A nanobody against a STAS domain-containing protein, one variant at a time

We begin with a nanobody of 120 residues, modelled against a STAS domain-containing protein from an Acidobacteriota bacterium. Here are the two chains, each numbered sequentially from its first residue.

Target: MLLYNKYRKDGFDMAMMAAWLRVDGEHVVQDLQEAGGKLDTADGELVLDFSSVHRIDPSAVRAMETLAGAADEQSIKLVLRGVNVEIYKVLKLVKLARRFSFLT

Starting design: QVQLVESGGGLVQAGGSLRLSCAASGSISSIDMWGWYRQAPGKQREVVATSASGRSPDYADSVKGRFTISRDNDKNTVDLQMNNLKPEDTADYYCRALVSESRRFAEGYWGQGTQVTVSS

Predicted complex (target, then binder):
Amino acid sequence: MLLYNKYRKDGFDMAMMAAWLRVDGEHVVQDLQEAGGKLDTADGELVLDFSSVHRIDPSAVRAMETLAGAADEQSIKLVLRGVNVEIYKVLKLVKLARRFSFLT
Amino acid sequence: QVQLVESGGGLVQAGGSLRLSCAASGSISSIDMWGWYRQAPGKQREVVATSASGRSPDYADSVKGRFTISRDNDKNTVDLQMNNLKPEDTADYYCRALVSESRRFAEGYWGQGTQVTVSS
């Protein structure tokens, strides 16, 4: 595998070396709140693994909005990994998708 | 808390070899990925080599065929064997480890760095 930034030319390996947190589909709001508490330990970037999340409800959307605001205040890039099409559509509809970077 | 300590840097003539080592200590459950990075004067820090669990090592194009990353999971160490060194390899070299507690969270740590100078 080449040392290559998947969402940036040279940052692919940087993203793979970034702090990350797996979001449990059964505890989405709680895990997003935990991610907020870990922003100060991130080295400029925090990866959230959504591969186990099938859908997000309004409370999860609000939690993501709060997290995006906190990350902006601390200059932390939020990267979502494994977001499915349905979740992406919801994030676009509520105008929240632009607050995140996405990985497959 | 995890600490990473690099060693093995120094002055070497072009065409020579050096072996860098990095040891992790502290509260470590597992190390998912090791990386060697370098920063030359006036340049941005760049990735040199990475070693992820269960995957083949990856290398920057500029060092491919000359550098070899290897890890020892029992000792929580990673090495970088640097052969056929060139003046452009002169840099501060940094070890990084991605340490996970469980399948839920992982955090990256940096070493303090070790200087490599390659003279012509």

In the model, the binder leans mostly on CDR3. The backbones of its Arg104 and Ala106 pair with those of Arg22 and Trp20 on a target strand, and Arg103 adds a backbone hydrogen bond to Arg22. Arg104 also forms salt bridges with Asp31 and Glu34 on a target helix. Phe105 rests against Leu21 and Lys38. Arg96 reaches Asp43 and the backbone of Met17, while Leu98 and, from CDR1, Met33 cover Met17. Framework Trp110 hydrogen-bonds to Asp43. One spot looks uneasy: the binder's Asp58, in CDR2, sits near the target's Asp13, and both are negative.

Structures and changes in binding alike are predictions here, not measurements, and whether any of these proteins truly binds is unknown.

The first variant carries R96H and L98I, both in CDR3. It is a much poorer predicted binder, so the parent sequence stays. In the parent, Arg96 bridges to Asp43 and hydrogen-bonds to the backbone of Met17, and Leu98 covers Met17. The variant has no pose the model trusts. Histidine is shorter and less reliably charged than arginine, which may weaken the hold on Asp43, but the two edits can't be separated.

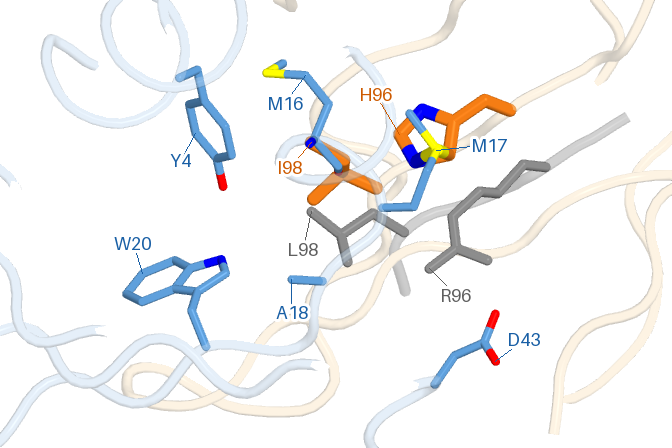
R96H and L98I beside the target's Met17, Trp20 and Asp43, with the old side chains in gray, the new ones in orange and the target's residues in blue. Here and below, any dashes link polar atoms that lie close in one sampled model; the description keeps to bonds found in a majority of the models.

Next come M33F in CDR1, T50M in CDR2 and R104E in CDR3. Again the result is a much poorer predicted binder, and the parent sequence is kept. Met33 covers Met17, Thr50 only grazes Asp13, and Arg104 bridges to Asp31 and Glu34. No dependable pose comes back. R104E puts a negative charge where two target acids wait, a likely source of repulsion, though the larger side chains at 33 and 50 may contribute.

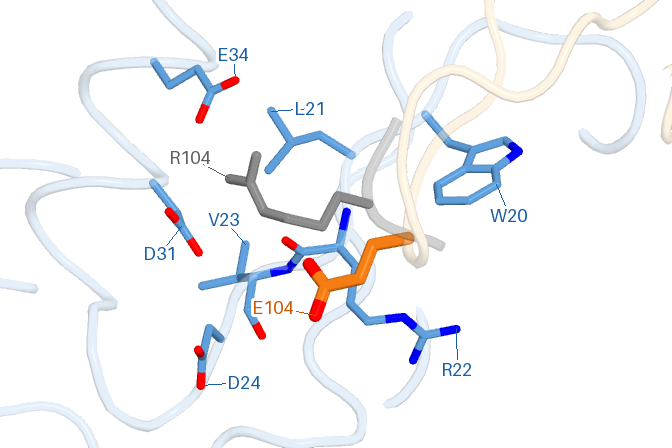
R104E, laid onto the earlier design's pose, near the target's Arg22, Asp31 and Glu34.

The following variant combines R55E in CDR2 with L98D in CDR3. Predicted binding is much poorer, and nothing is carried forward. Arg55 has no steady contact with the target, whereas Leu98 lies on Met17. The variant's placement is unreliable, so its new contacts can't be read. Probably a charged aspartate is a bad match for greasy Met17, but R55E came along too.

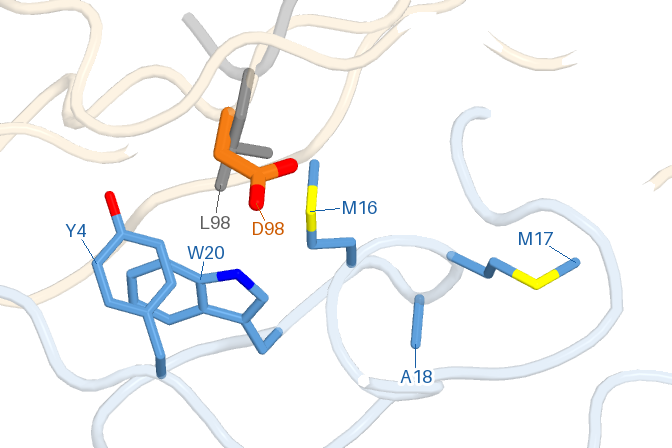
L98D near the target's Met16, Met17 and Trp20.

Now D58L in CDR2, with F105D and E107H in CDR3. This is a much poorer predicted binder; the parent sequence stands. D58L removes the like charge near Asp13, which sounds helpful. But Phe105 rests on Leu21 and Lys38, and Glu107 lightly touches Ala19 and Thr41. The model can't seat the variant with confidence. Perhaps the loss of a large aromatic surface at 105 outweighs any relief at 58; the grouping leaves that open.

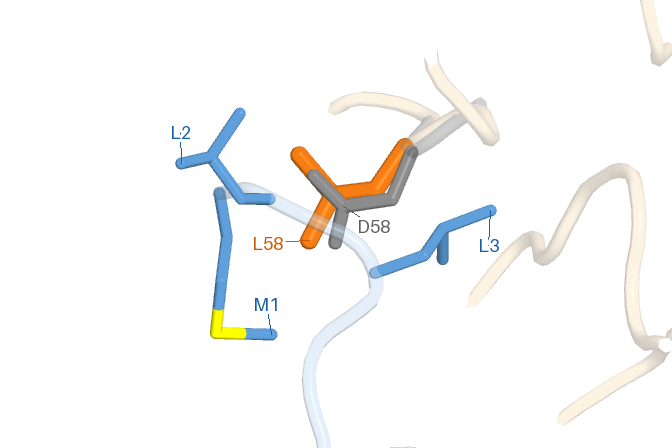
D58L, laid onto the earlier design's pose, near the target's Met1, Leu2 and Leu3.

Y59F in CDR2 joins S100Y and F105M in CDR3. Much poorer predicted binding follows, and the parent sequence remains. Tyr59 makes no steady contact, Ser100 just reaches Trp20, and Phe105 covers Leu21 and Lys38. Once more the pose is lost. Methionine is greasy but not aromatic, so the flat ring at 105 may matter; a bulky tyrosine at 100 could equally be the trouble.

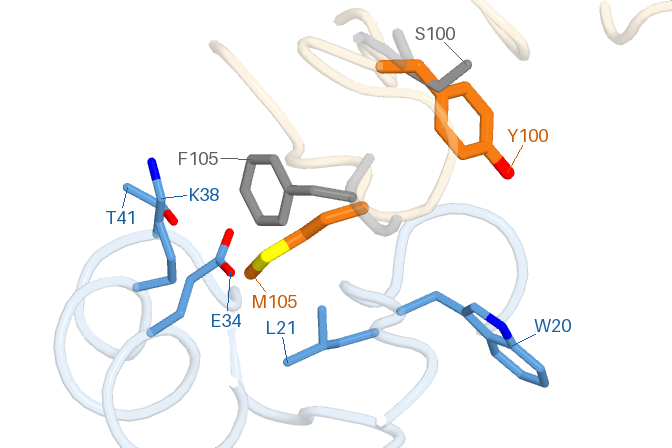
S100Y and F105M near the target's Trp20, Leu21, Lys38 and Thr41.

The next variant has M33A in CDR1 and R103S and F105Y in CDR3. It is a better predicted binder, and it becomes the parent sequence. Ala33 still rests on Met17 despite its smaller size. Ser103 gives up the backbone hydrogen bond to Arg22 and merely grazes Leu3, Trp20 and Arg22. Tyr105 keeps the contact with Leu21 and Lys38, and Trp110 now also lies against Asp43. Tyrosine keeps the ring and adds a polar group, which may suit this mixed surface, but the three edits share the credit.

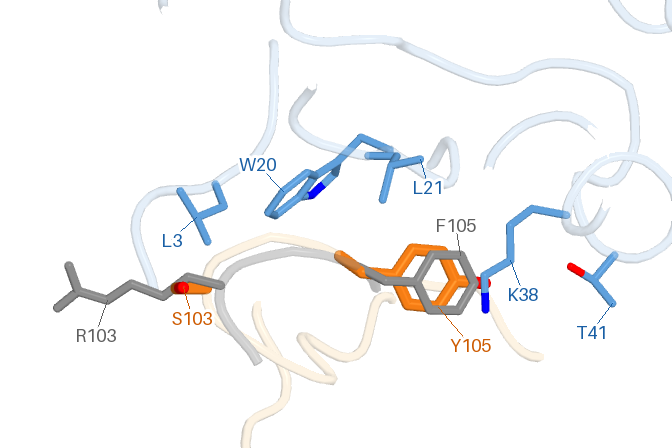
R103S and F105Y near the target's Leu3, Trp20, Leu21 and Lys38.

On that new parent, W34M in CDR1 and R55G in CDR2 are tried. The variant is about as good a predicted binder, so the parent sequence is unchanged. Residue 34 brushes Met17 before and after. Arg55 sat near the target's Lys6, like charge facing like, and glycine ends that. Yet the pose shifts, and Val47 and Asp58 lose their packing against Phe12. Gains and losses may roughly cancel.

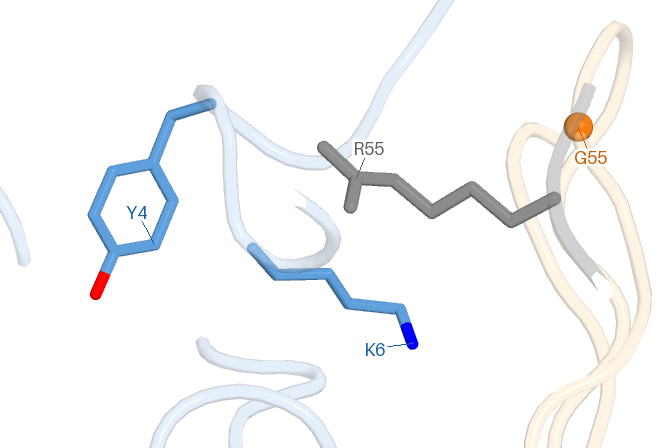
R55G near the target's Tyr4 and Lys6.

W34Y in CDR1, T50P in CDR2 and Y105I in CDR3 come next. Predicted binding is much poorer, and the parent sequence holds. Trp34 touches Met17 lightly and Thr50 has no steady contact, while Tyr105 covers Leu21 and Lys38. The variant finds no convincing pose. Isoleucine is greasy but lacks both ring and polar group, a plausible part of the loss, with proline at 50 another suspect.

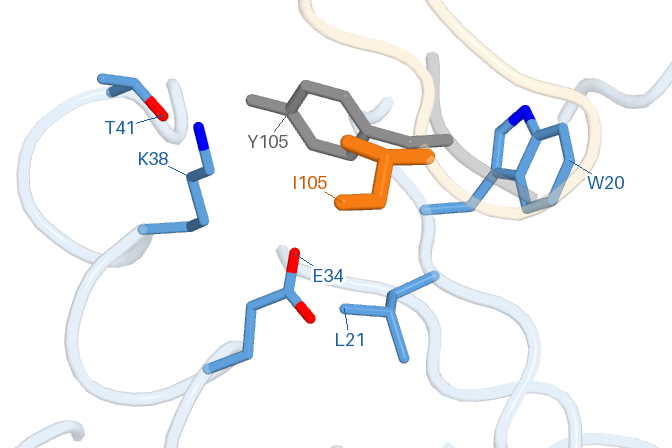
Y105I near the target's Leu21, Glu34, Lys38 and Thr41.

Then R55G returns, with Y105F and A106S in CDR3. The result is a much poorer predicted binder, and the edits are dropped. On paper this is surprising. Phe105 still rests on Leu21 and Lys38, Ser106 keeps its backbone pairing with Trp20 and adds side-chain hydrogen bonds to that residue, and Ser103 gains a backbone hydrogen bond to Arg22. The contacts don't account for the drop, and a longer list of hydrogen bonds is no guarantee.

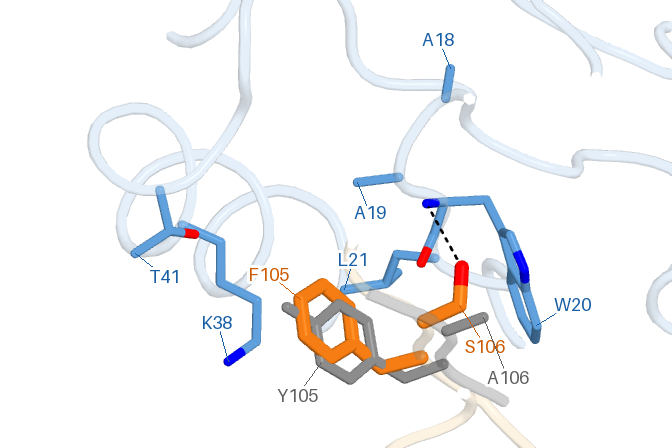
Y105F and A106S near the target's Trp20, Leu21, Lys38 and Thr41.

The next set is Y59F in CDR2 with R96D and R104S in CDR3. It makes a much poorer predicted binder, leaving the parent sequence in place. Tyr59 only skims Phe12. Arg96 bridges to Asp43, and Arg104 to Asp31 and Glu34. The model offers no trustworthy pose. Both arginines lose their positive charge beside target acids, and R96D even adds a negative one, so electrostatics probably explain much of this.

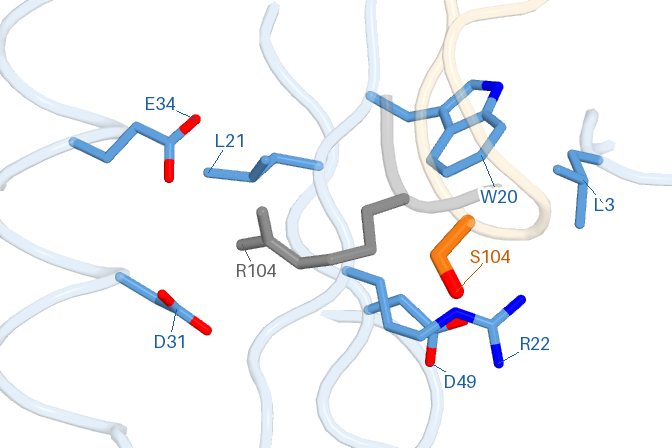
R104S, laid onto the earlier design's pose, near the target's Arg22, Asp31 and Glu34.

G35I in CDR1 and A52V in CDR2 follow. Neither position does much at the interface: Gly35 grazes Met17 and Ala52 has no steady contact. Still, this is a much poorer predicted binder, and the parent sequence stays. With the pose lost, the contacts say little. Both edits add bulk, which may disturb the packing around them.

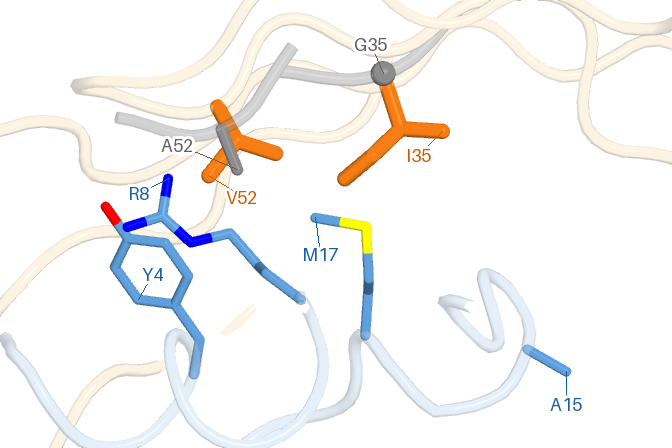
G35I and A52V near the target's Tyr4, Arg8, Ala15 and Met17.

Now S53A in CDR2, with L98I and A106F in CDR3. The variant is a much poorer predicted binder and isn't kept. Ser53 has no steady contact, Leu98 covers Met17, and Ala106 lies on Trp20 while pairing with its backbone. No settled pose emerges. Phenylalanine is far larger than alanine and may not fit against Trp20, though L98I could share the blame.

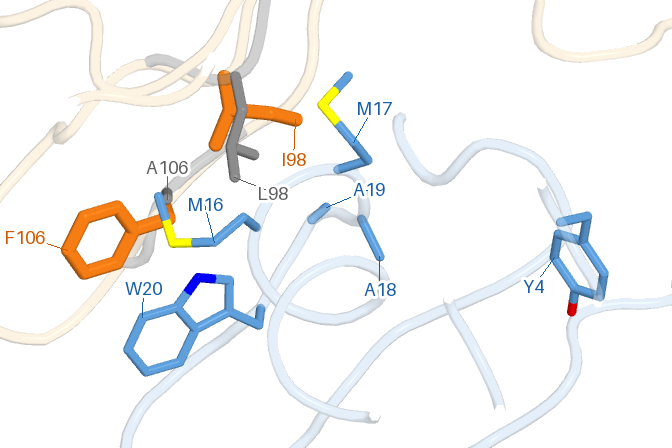
L98I and A106F near the target's Met17, Ala18, Ala19 and Trp20.

S100Q and E107T, both in CDR3, make the next variant. It is a better predicted binder and becomes the parent sequence. Ser100 only skimmed Trp20; Gln100 packs against it, as its greater length would allow. Thr107 touches Ala19 and Thr41 as lightly as Glu107 did. Nearby, the unchanged Tyr105 gains a hydrogen bond to Thr41. Which edit matters more isn't resolved.

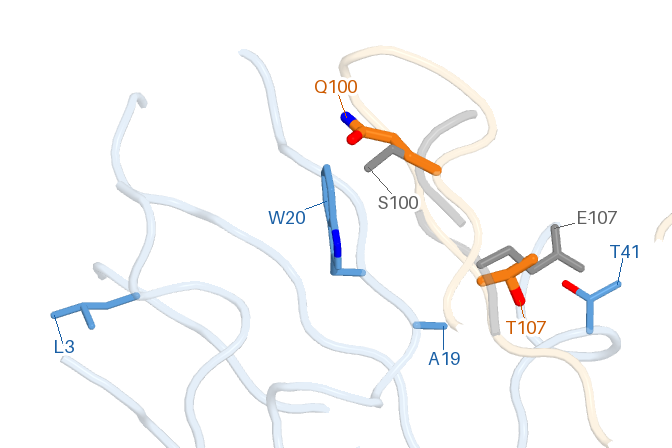
S100Q and E107T near the target's Leu3, Ala19, Trp20 and Thr41.

Three CDR3 edits come together next: Q100S, S103R and R104T. The first two restore starting residues. Predicted binding is much poorer, and the parent sequence is retained. Ser100 again just grazes Trp20. Thr104 keeps the backbone pairing with Arg22 but loses the salt bridges to Asp31 and Glu34, and a new hydrogen bond from Thr107 to the backbone of Thr41 doesn't compensate. Losing the positive charge at 104 is the likeliest cause, not a proven one.

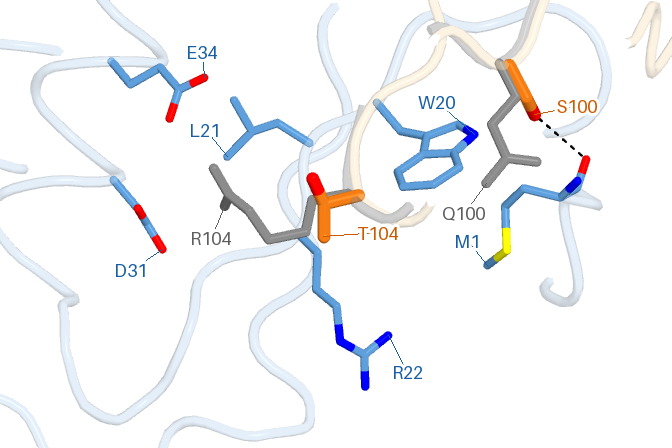
Q100S and R104T near the target's Trp20, Arg22, Asp31 and Glu34.

A97Y and A106Y put two large rings into CDR3. This is a much poorer predicted binder, and the parent sequence remains. Ala97 brushes Met17, and Ala106 lies on Trp20 with its backbone paired. The variant has no pose worth reading. Crowding seems a reasonable guess, at either position or both.

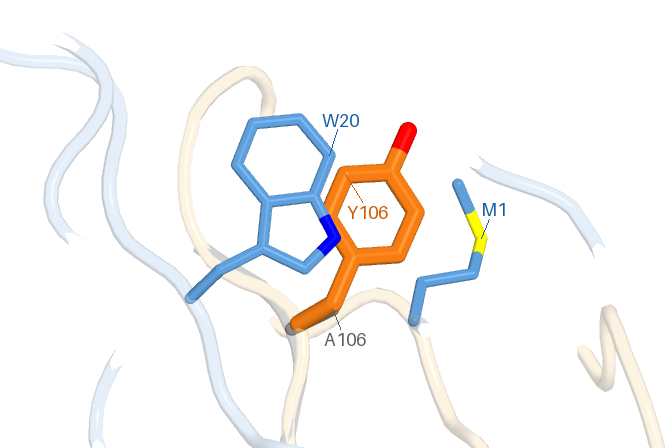
A106Y near the target's Met1 and Trp20.

A52I in CDR2 is next, with R96V and T107M in CDR3. The outcome is a much poorer predicted binder, so nothing moves forward. Ala52 now lies on Met16, Arg96 holds Asp43 and the backbone of Met17, and Thr107 lightly touches Ala19 and Thr41. Confidence in the pose collapses. Valine can't form a salt bridge with Asp43, a probable cost, but the other two edits also add greasy bulk.

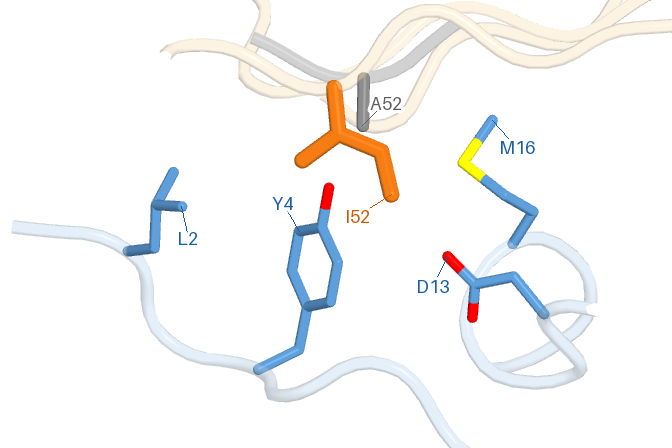
A52I near the target's Leu2, Tyr4, Asp13 and Met16.

Then S29F in CDR1, with S103R and T107E in CDR3. Predicted binding is about level with the parent sequence, which stays. Residue 29 has no steady contact either way, Arg103 only skims Trp20, and Glu107 touches Ala19 and Thr41 as Thr107 did. Asp32 gains a hydrogen bond to Trp20, while Trp110 loses its packing on Asp43. These look like tolerant positions, at least in this combination.

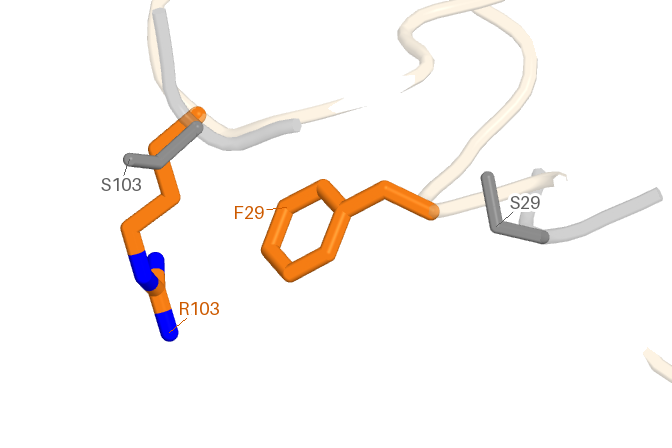
S29F and S103R, with no target residue close enough to be drawn.

The last variant pairs R55G in CDR2 with E101L and G108N in CDR3. It is a better predicted binder and is carried forward. Arg55 only brushed Met16, and Gly55 has no steady contact; Leu101, like Glu101, has none either. Asn108 is different: its side chain hydrogen-bonds to the backbone of Met17, where glycine had no side chain to offer. Asp32 also bonds to Trp20, Leu98 reaches Ala18, and Thr107 bonds to the backbone of Thr41, while Trp110 loses its packing on Asp43. Asn108 may help, but it isn't isolated.

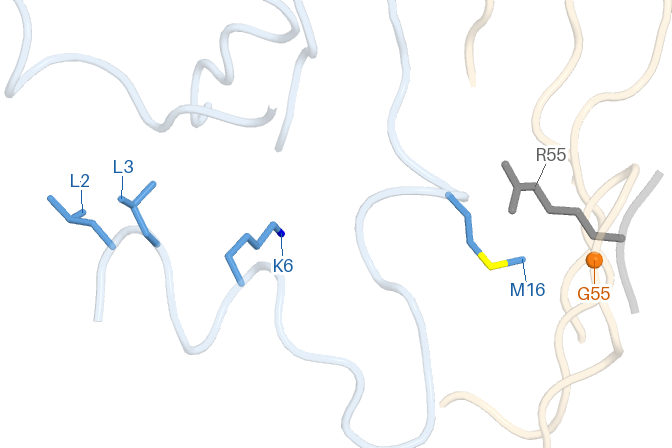
R55G near the target's Leu2, Leu3, Lys6 and Met16.

That last variant is the best of the series, and a much better predicted binder than the starting design. It differs by M33A, R55G, S100Q, E101L, R103S, F105Y, E107T and G108N.

Final design: QVQLVESGGGLVQAGGSLRLSCAASGSISSIDAWGWYRQAPGKQREVVATSASGGSPDYADSVKGRFTISRDNDKNTVDLQMNNLKPEDTADYYCRALVQLSSRYATNYWGQGTQVTVSS

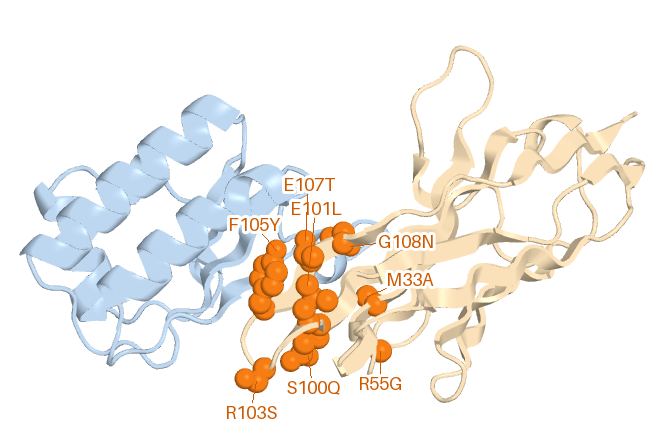
The whole final complex, with the target in pale blue, the binder in pale orange and the side chains that differ from the start as orange spheres.

So what does this target want from a binder? The predictions favor a CDR3 that pairs with the strand at Trp20 and Arg22 and puts positive charge beside the acids. Arg104 faces Asp31 and Glu34, and Arg96 faces Asp43; every replacement tried at either position came with much poorer predicted binding, always alongside other edits. Leu98 should stay greasy and keep its shape over Met17 and Ala18, since both isoleucine and aspartate did badly in company.

At 105, favor tyrosine: its ring covers Leu21 and Lys38, and it can hydrogen-bond to Thr41. Aspartate, methionine and isoleucine all sat in failing variants, as did a return to phenylalanine. At 106, keep alanine against Trp20; phenylalanine, tyrosine and even serine came with large losses. Glutamine at 100 and asparagine at 108 look useful, reaching Trp20 and the backbone of Met17. Position 33 accepts a small alanine over Met17, while phenylalanine appeared in a failing set.

Elsewhere there is more freedom. Arg55 seems dispensable, and 103 takes serine or arginine. Threonine or glutamate is tolerated at 107, but histidine and methionine came with losses. Avoid added bulk at 35 and 52, and be wary of changing Thr50. Above all, avoid negative charge near Asp31, Glu34 and Asp43. Because the edits came in groups, these are leanings to test one at a time, then at the bench.